Student: The target is a bacterial DUF977 family protein: MARVFTPEEREKIKGQVVELVRQSGRETLRQLEAKTGATRYLVIVLARELVASGDVYNSGYGLFPSEQARKDWQNARKKLSREKAKKPAEPPRKSWRLNFLRKR

The starting minibinder is: SEEIRQLFIMIFFFLDIPDKISEGILNADSPEETLKRLVAYILHRDIDIGEEDREDLVELMSQLFDKLGLEPQAVFEEAKGMPLDFLANQ

In silico complex, binder last:
């Protein structure tokens, strides 16, 4: 059973999240869980508060210290994707929709 | 239940679903319908999430199907034909 976090501990974790994101430029939820020791749900709840206050920025690729950092990271990722996709004959992301359940 | 609500909250965050769309998905008569709306959204949008988060998303979705007693393939088939009127409130 996960322990109960006091309001004081929650504020400490929020500070850790902001600092980690700023130092690394990008943190996934899994990385934050591992580094802070908070549960996944608690990390998400606190991250939502931090997004609402403008202290971090969420995307499908994690938390970023600024909207510009998120855009820069995504542009770099798209550039790499363009270099690989010279031919539009790939359908790698179609299987993501069909593989959603992973052979249950 | 609180467990089901927490699962939806986590999934919405993973998918970075805008608040207005989240409201449209949650404004359903039952958690079963909420799940069907969520699946319909996923099927109709080219959602771009990292590979690591995809594994976590699959796990969370599986927990929802289990807790609601719904068969994933049946929900996916129903969602394919579902109108997306709940997204019109953007």

How does it sit?

Tutor: Every structure and outcome here is a computed prediction, plausible but unverified by measurement. The binder's helix 1 lays Met10, Phe13 and Phe14 around target Ile44. A binder loop meets target Gly60 and Tyr61, while helix 4 offers acids to target Arg30 and Arg40 and hydrophobic side chains to target Trp96 and Phe100.

Student: Binder loop residue Asp16 hydrogen-bonds to target Asn58 and rests against it and Ser59. Is Asp16Asn expected to increase affinity?

Tutor: Yes, an increase is expected, and this becomes the running best. Asn16 keeps just the hydrogen bond, while binder Glu52 and Asp56 gain packing against target Thr28 and Arg30, respectively. A neutral amide may be cheaper to partly bury than a charge.

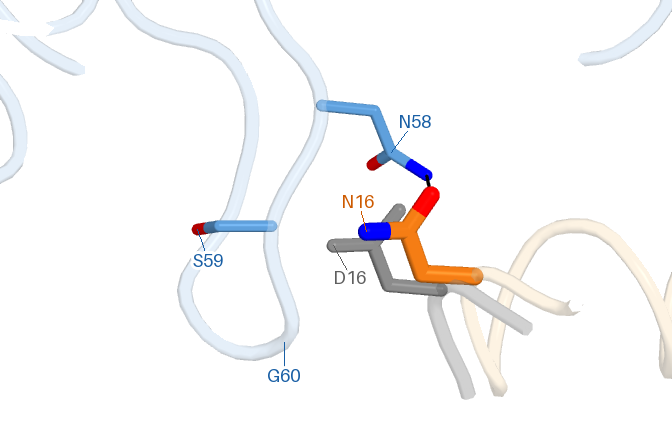
Asp16Asn, with the old side chain gray, the new one orange, and target Asn58, Ser59 and Gly60 blue. Throughout, dashed lines are the polar contacts of just the one model drawn; some don't hold up in repeat predictions, and the text doesn't count them.

Student: Gln6, in binder helix 1, leans on target Tyr41. Is the Gln6Arg mutant predicted to bind more tightly than the running best?

Tutor: No, about as tightly, so Gln6 stays. Arginine also reaches Tyr41, presumably because it is similarly flexible.

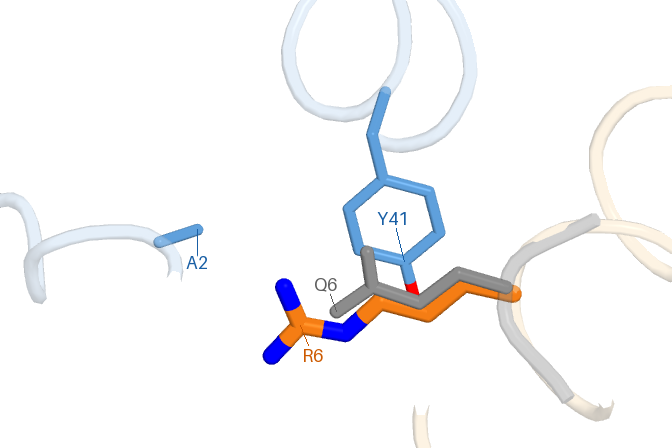
Gln6Arg with target Ala2 and Tyr41.

Student: Leu60, in binder helix 4, grazes target Arg40. What is the expected effect of Leu60Lys?

Tutor: It is expected to diminish binding. Lysine finds no lasting partner, and binder Met10, Glu52 and Asp56 lose some packing. Its positive charge may be unwelcome near Arg40.

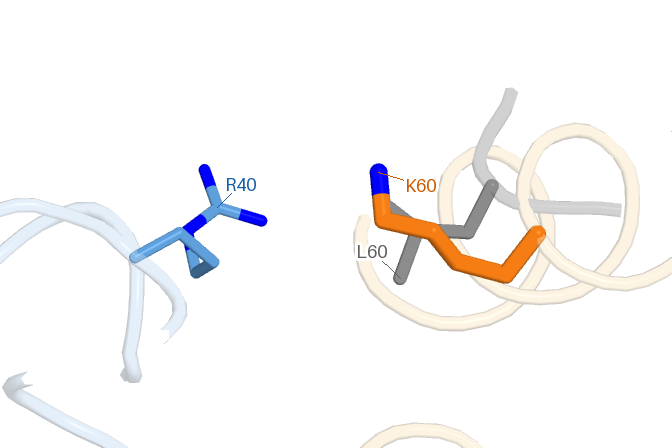
Leu60Lys with target Arg40.

Student: Binder loop residue Asp48 hydrogen-bonds to target Tyr61, and helix 4's Phe65 touches target Phe100. Is Asp48Trp + Phe65Ala likely to strengthen binding?

Tutor: No, it probably weakens it greatly. The binder can no longer be placed reliably, so contacts cannot say whether added loop bulk or the missing ring is responsible.

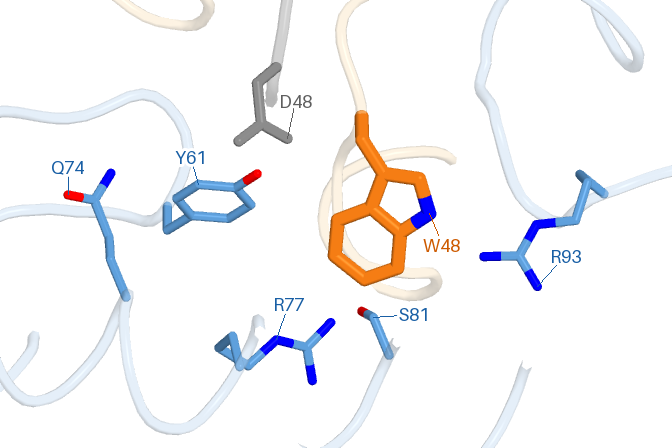
Asp48Trp with target Tyr61, Gln74 and Arg77.

Student: Binder loop residue Arg45 has a backbone hydrogen bond with target Arg97. Helix 4's Glu52 hydrogen-bonds to target Thr28 and salt-bridges target Arg30. Should Arg45Trp + Glu52Ser increase affinity?

Tutor: No; a large decrease is expected. Trp45 has no stable contact, and Ser52 only brushes Arg30. Lost polar pairing at either position could explain it.

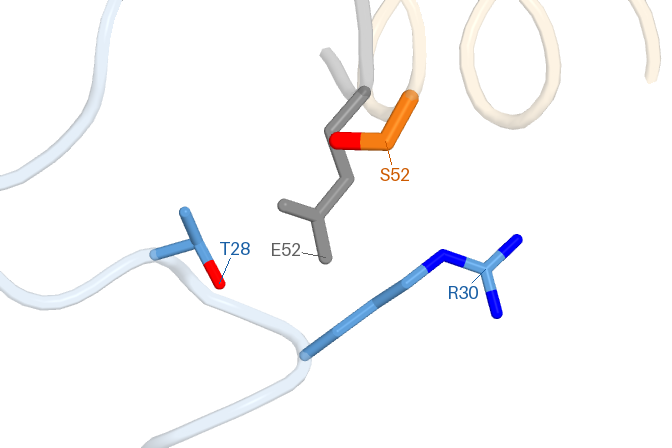
Glu52Ser with target Thr28 and Arg30.

Student: In binder helix 4, Arg54 lies on target Trp96 near target Arg93, and Leu60 grazes target Arg40. Is Arg54Lys + Leu60Phe predicted to bind more tightly?

Tutor: No, less tightly. Both new side chains touch the same partners. Binder Leu43 gains a backbone hydrogen bond with target Arg97, but binder Glu52 leaves target Thr28, so the cost may be indirect.

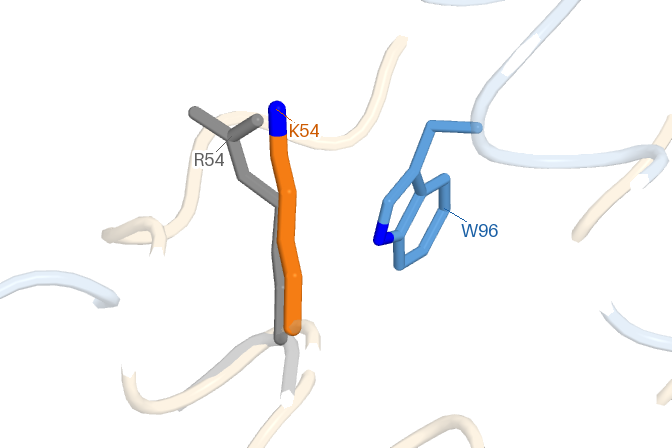
Arg54Lys with target Trp96.

Student: Back at binder Gln6, against target Tyr41, what should Gln6Ile do?

Tutor: It is expected to diminish binding. Isoleucine still meets Tyr41, but binder Arg45 and Glu52 lose hydrogen bonds. Branching near the backbone may disturb how helix 1 sits.

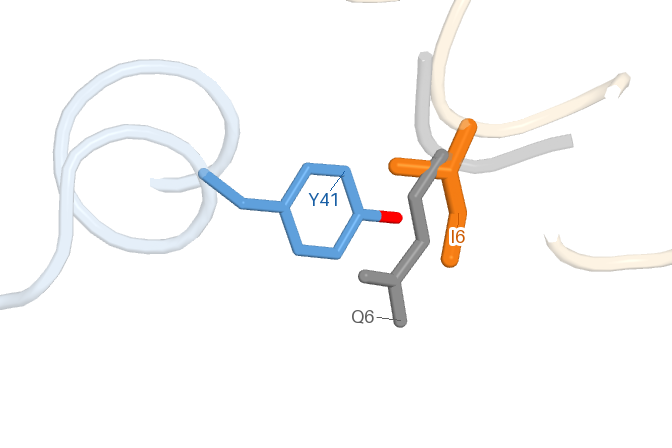
Gln6Ile with target Tyr41.

Student: Val58, in binder helix 4, contacts target Phe100. Is Val58Ile likely to strengthen binding?

Tutor: No, it is probably neutral, and is not kept. Isoleucine also reaches target Asn99, but that extra surface apparently adds little.

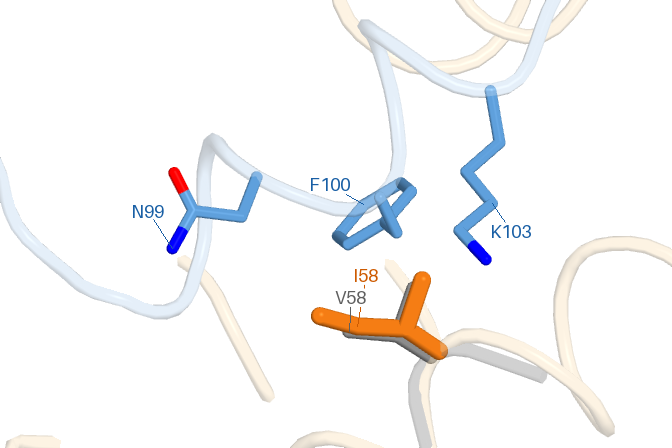
Val58Ile with target Asn99, Phe100 and Lys103.

Student: Its neighbor, binder Leu57, rests on target Trp96. Is Leu57Val expected to increase affinity?

Tutor: Yes, a large increase is expected, and it joins Asp16Asn in the running best. The binder repositions: its Val57 and Leu15 meet target Leu101, and its Phe13 reaches target Val51, while some contacts with target Trp96 and Arg97 go. The shorter side chain may permit a snugger overall fit.

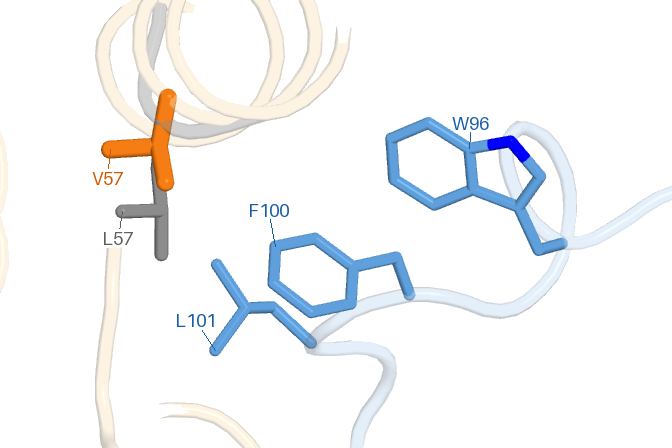
Leu57Val with target Trp96, Phe100 and Leu101.

Student: In this arrangement binder Gln6 still touches target Tyr41. Is Gln6Ile predicted to bind more tightly than the running best?

Tutor: No, far less tightly. Ile6 keeps that contact, but binder Ile9 loses its own with Tyr41. Again, this position seems to prefer a flexible polar side chain.

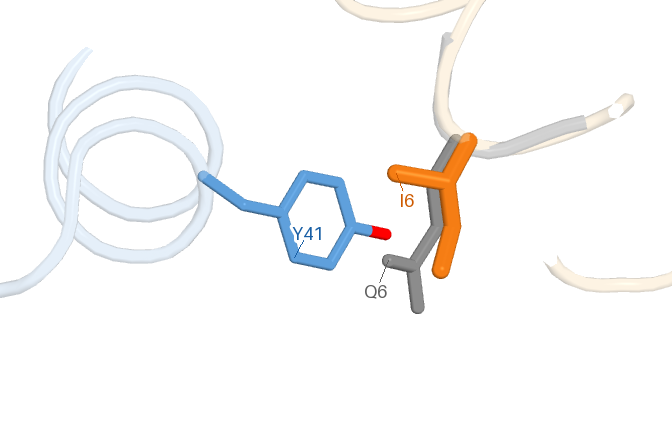
Gln6Ile beside target Tyr41.

Student: Binder Phe14, in helix 1, contacts target Leu29, Arg40 and Ile44. Helix 4's Asp53 skims target Gly60, Tyr61 and Gly62. What is expected of Phe14Met + Asp53Thr?

Tutor: The pair is expected to enhance binding, and both enter the running best. Met14 retains Leu29 and Arg40, Thr53 hydrogen-bonds to Gly60's backbone, and binder Ile49 gains a backbone hydrogen bond with Tyr61. Better pairing with this target loop may help, though neither replacement is assessed alone.

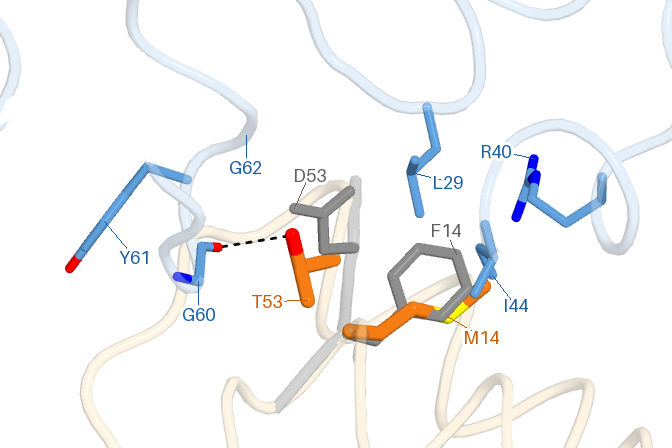
Phe14Met + Asp53Thr with target Leu29, Arg40, Ile44, Gly60 and Tyr61.

Student: Binder Phe13 nestles among target Leu29, Ile44, Ala47, Arg48, Val51, Asn58 and Leu63. Binder loop residue Ile49 meets target Gly60, Tyr61 and Leu101. Is Phe13Ile + Ile49Trp likely to strengthen binding?

Tutor: No, it probably weakens it sharply. Ile13 picks up target Val45 but loses much of the pocket, and Trp49 retains only Gly60. An underfilled pocket, a crowded loop or both could be responsible.

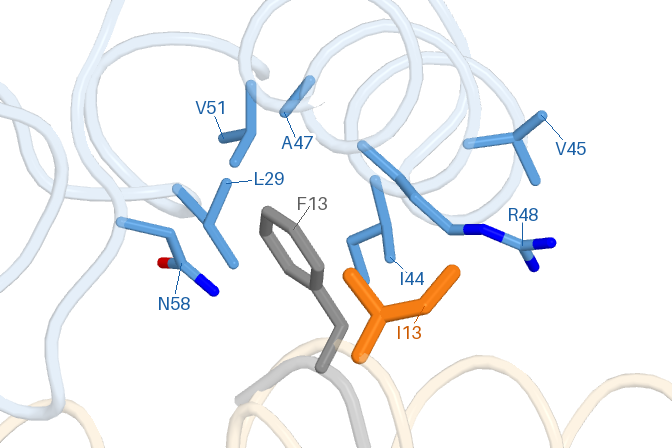
Phe13Ile with target Leu29, Ile44, Val45 and Arg48.

Student: Ile9, in binder helix 1, touches target Tyr41 and Arg48. Helix 4's Ser62 touches target Trp96 and hydrogen-bonds to target Arg97. Should Ile9Asp + Ser62Ile increase affinity?

Tutor: No; little change is expected, and neither is kept. Asp9 makes a backbone hydrogen bond with Arg48, Ile62 lies against Arg97, and binder Glu59 switches its salt bridge from target Arg97 to Arg40. These exchanges may cancel.

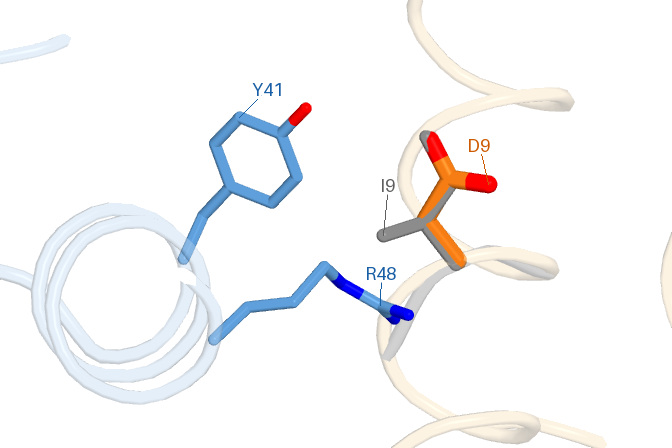
Ile9Asp with target Tyr41 and Arg48.

Student: Binder Phe13 fills the pocket around target Ile44, while helix 5's Gln73 scarcely reaches target Trp96. Is Phe13Asp + Gln73Glu predicted to bind more tightly?

Tutor: No, far less tightly. Asp13 touches Ile44 and salt-bridges target Arg48 but vacates most of the pocket, and binder Asn16 loses target Asn58. Glu73 remains peripheral, making the missing ring the likelier, though unproven, cause.

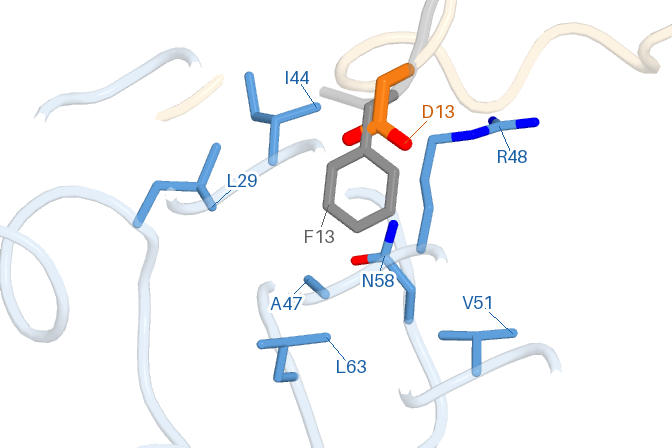
Phe13Asp with target Leu29, Ile44, Arg48 and Asn58.

Student: Binder Asp48 now hydrogen-bonds to target Tyr61 and Gln74 and salt-bridges target Lys103. What should Asp48Ser do?

Tutor: It is expected to have little effect, so Asp48 stays. Serine keeps only the Tyr61 hydrogen bond, suggesting the charge is dispensable.

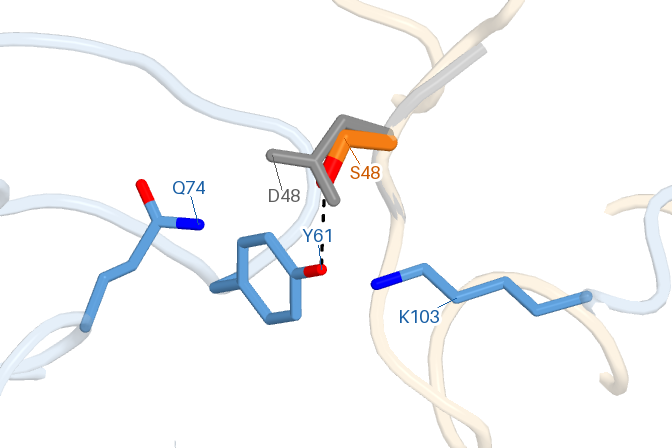
Asp48Ser with target Tyr61, Gln74 and Lys103.

Student: Leu15, in binder helix 1, sits against target Leu101. Is Leu15His likely to strengthen binding?

Tutor: No, it probably weakens it severely, and no dependable arrangement emerges. A polar ring may fit poorly where two leucines met.

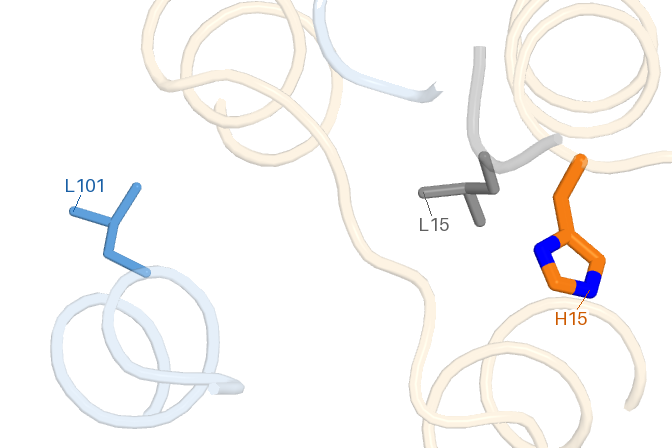
Leu15His with target Leu101.

Student: With binder Leu15 on target Leu101, and binder Glu52 on target Thr28 and Arg30, should Leu15Tyr + Glu52Gly increase affinity?

Tutor: No; a large decrease is expected. The binder shifts, and neither new residue holds a contact. Tyrosine may be too bulky, while glycine removes the salt bridge and may loosen helix 4.

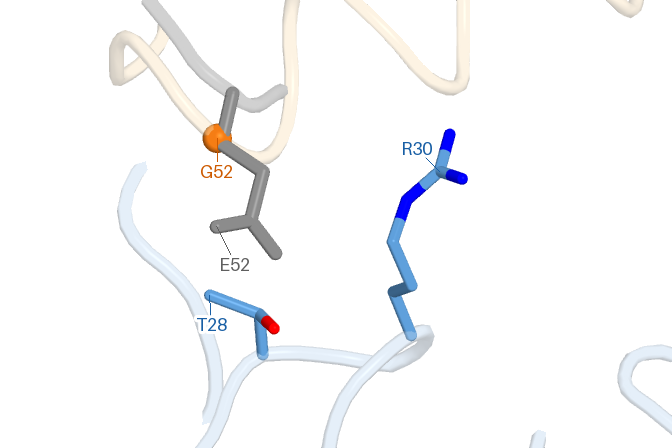
Glu52Gly with target Thr28 and Arg30.

Student: Binder Glu52 has those same partners, and binder Gln6 has target Tyr41. Is Gln6Arg + Glu52Asp predicted to bind more tightly?

Tutor: No, about as tightly, so neither is kept. Arg6 stays on Tyr41. Asp52 gives up target Thr28 and the salt bridge, but touches target Arg30 and makes a backbone hydrogen bond with it, which may compensate.

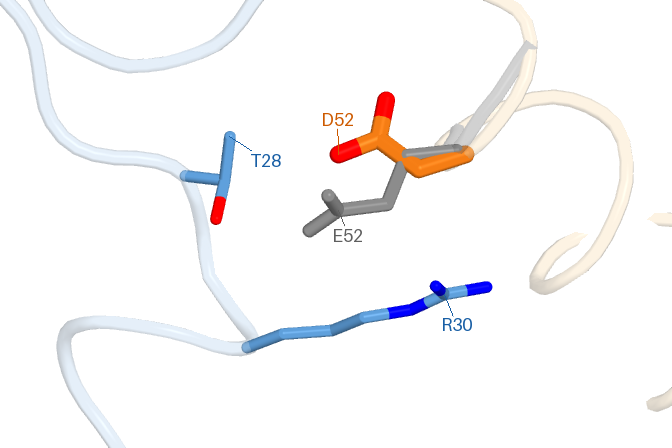
Glu52Asp with target Thr28 and Arg30.

Student: Binder His44, in helix 3, and Leu84, in a loop, have no persistent target partners. What is expected of His44Asn + Leu84Val?

Tutor: Essentially no effect is expected, and neither is kept. Binder Ile47 gains contact with target Leu101, but both replacements stay off the interface, which probably explains the result.

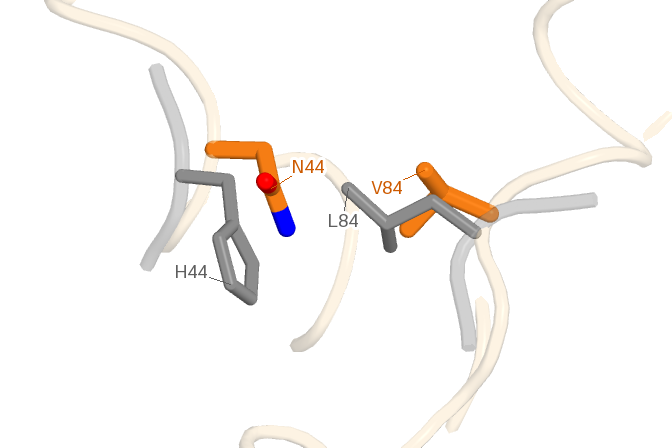
His44Asn + Leu84Val, with no target residue near enough to draw.

Student: Which design is best overall?

Tutor: Phe14Met + Asp16Asn + Asp53Thr + Leu57Val, predicted to bind far better than the start, with a confidently modelled interface: SEEIRQLFIMIFFMLNIPDKISEGILNADSPEETLKRLVAYILHRDIDIGEETREDVVELMSQLFDKLGLEPQAVFEEAKGMPLDFLANQ

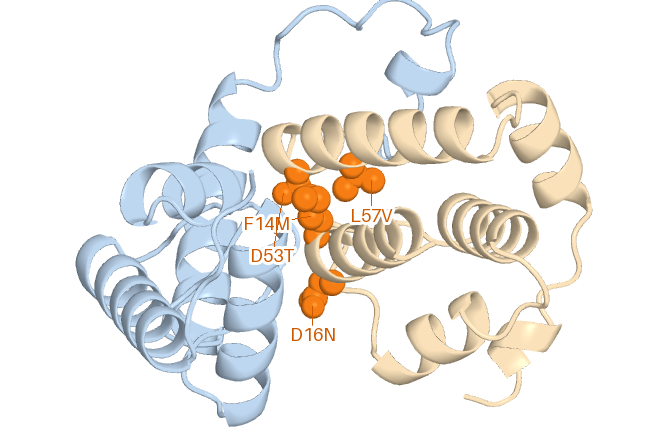
The final complex, target pale blue and binder pale orange, with side chains that differ from the start as orange spheres.

Student: What does this target want from a binder?

Tutor: The predictions favor hydrophobic anchors of the proper size: binder Phe13 in the pocket around target Ile44, and binder Leu15 and a compact Val57 against target Leu101. Binder helices 4 and 5 add nonpolar cover for target Trp96 and Phe100.

Around these, they favor neutral hydrogen-bonding groups: binder Asn16 at target Asn58, and binder Thr53, introduced alongside Met14, at target Gly60. Binder position 52 seems suited to an acid facing target Arg30, position 48 to a small polar residue by target Tyr61, and position 6 to a flexible polar one on target Tyr41.

In the binder, they disfavor isoleucine at 6, histidine at 15 and lysine at 60. Judging only from paired replacements, losing the ring at 13, losing the acid at 52, or putting tryptophan at loop positions 45, 48 or 49 also looks risky.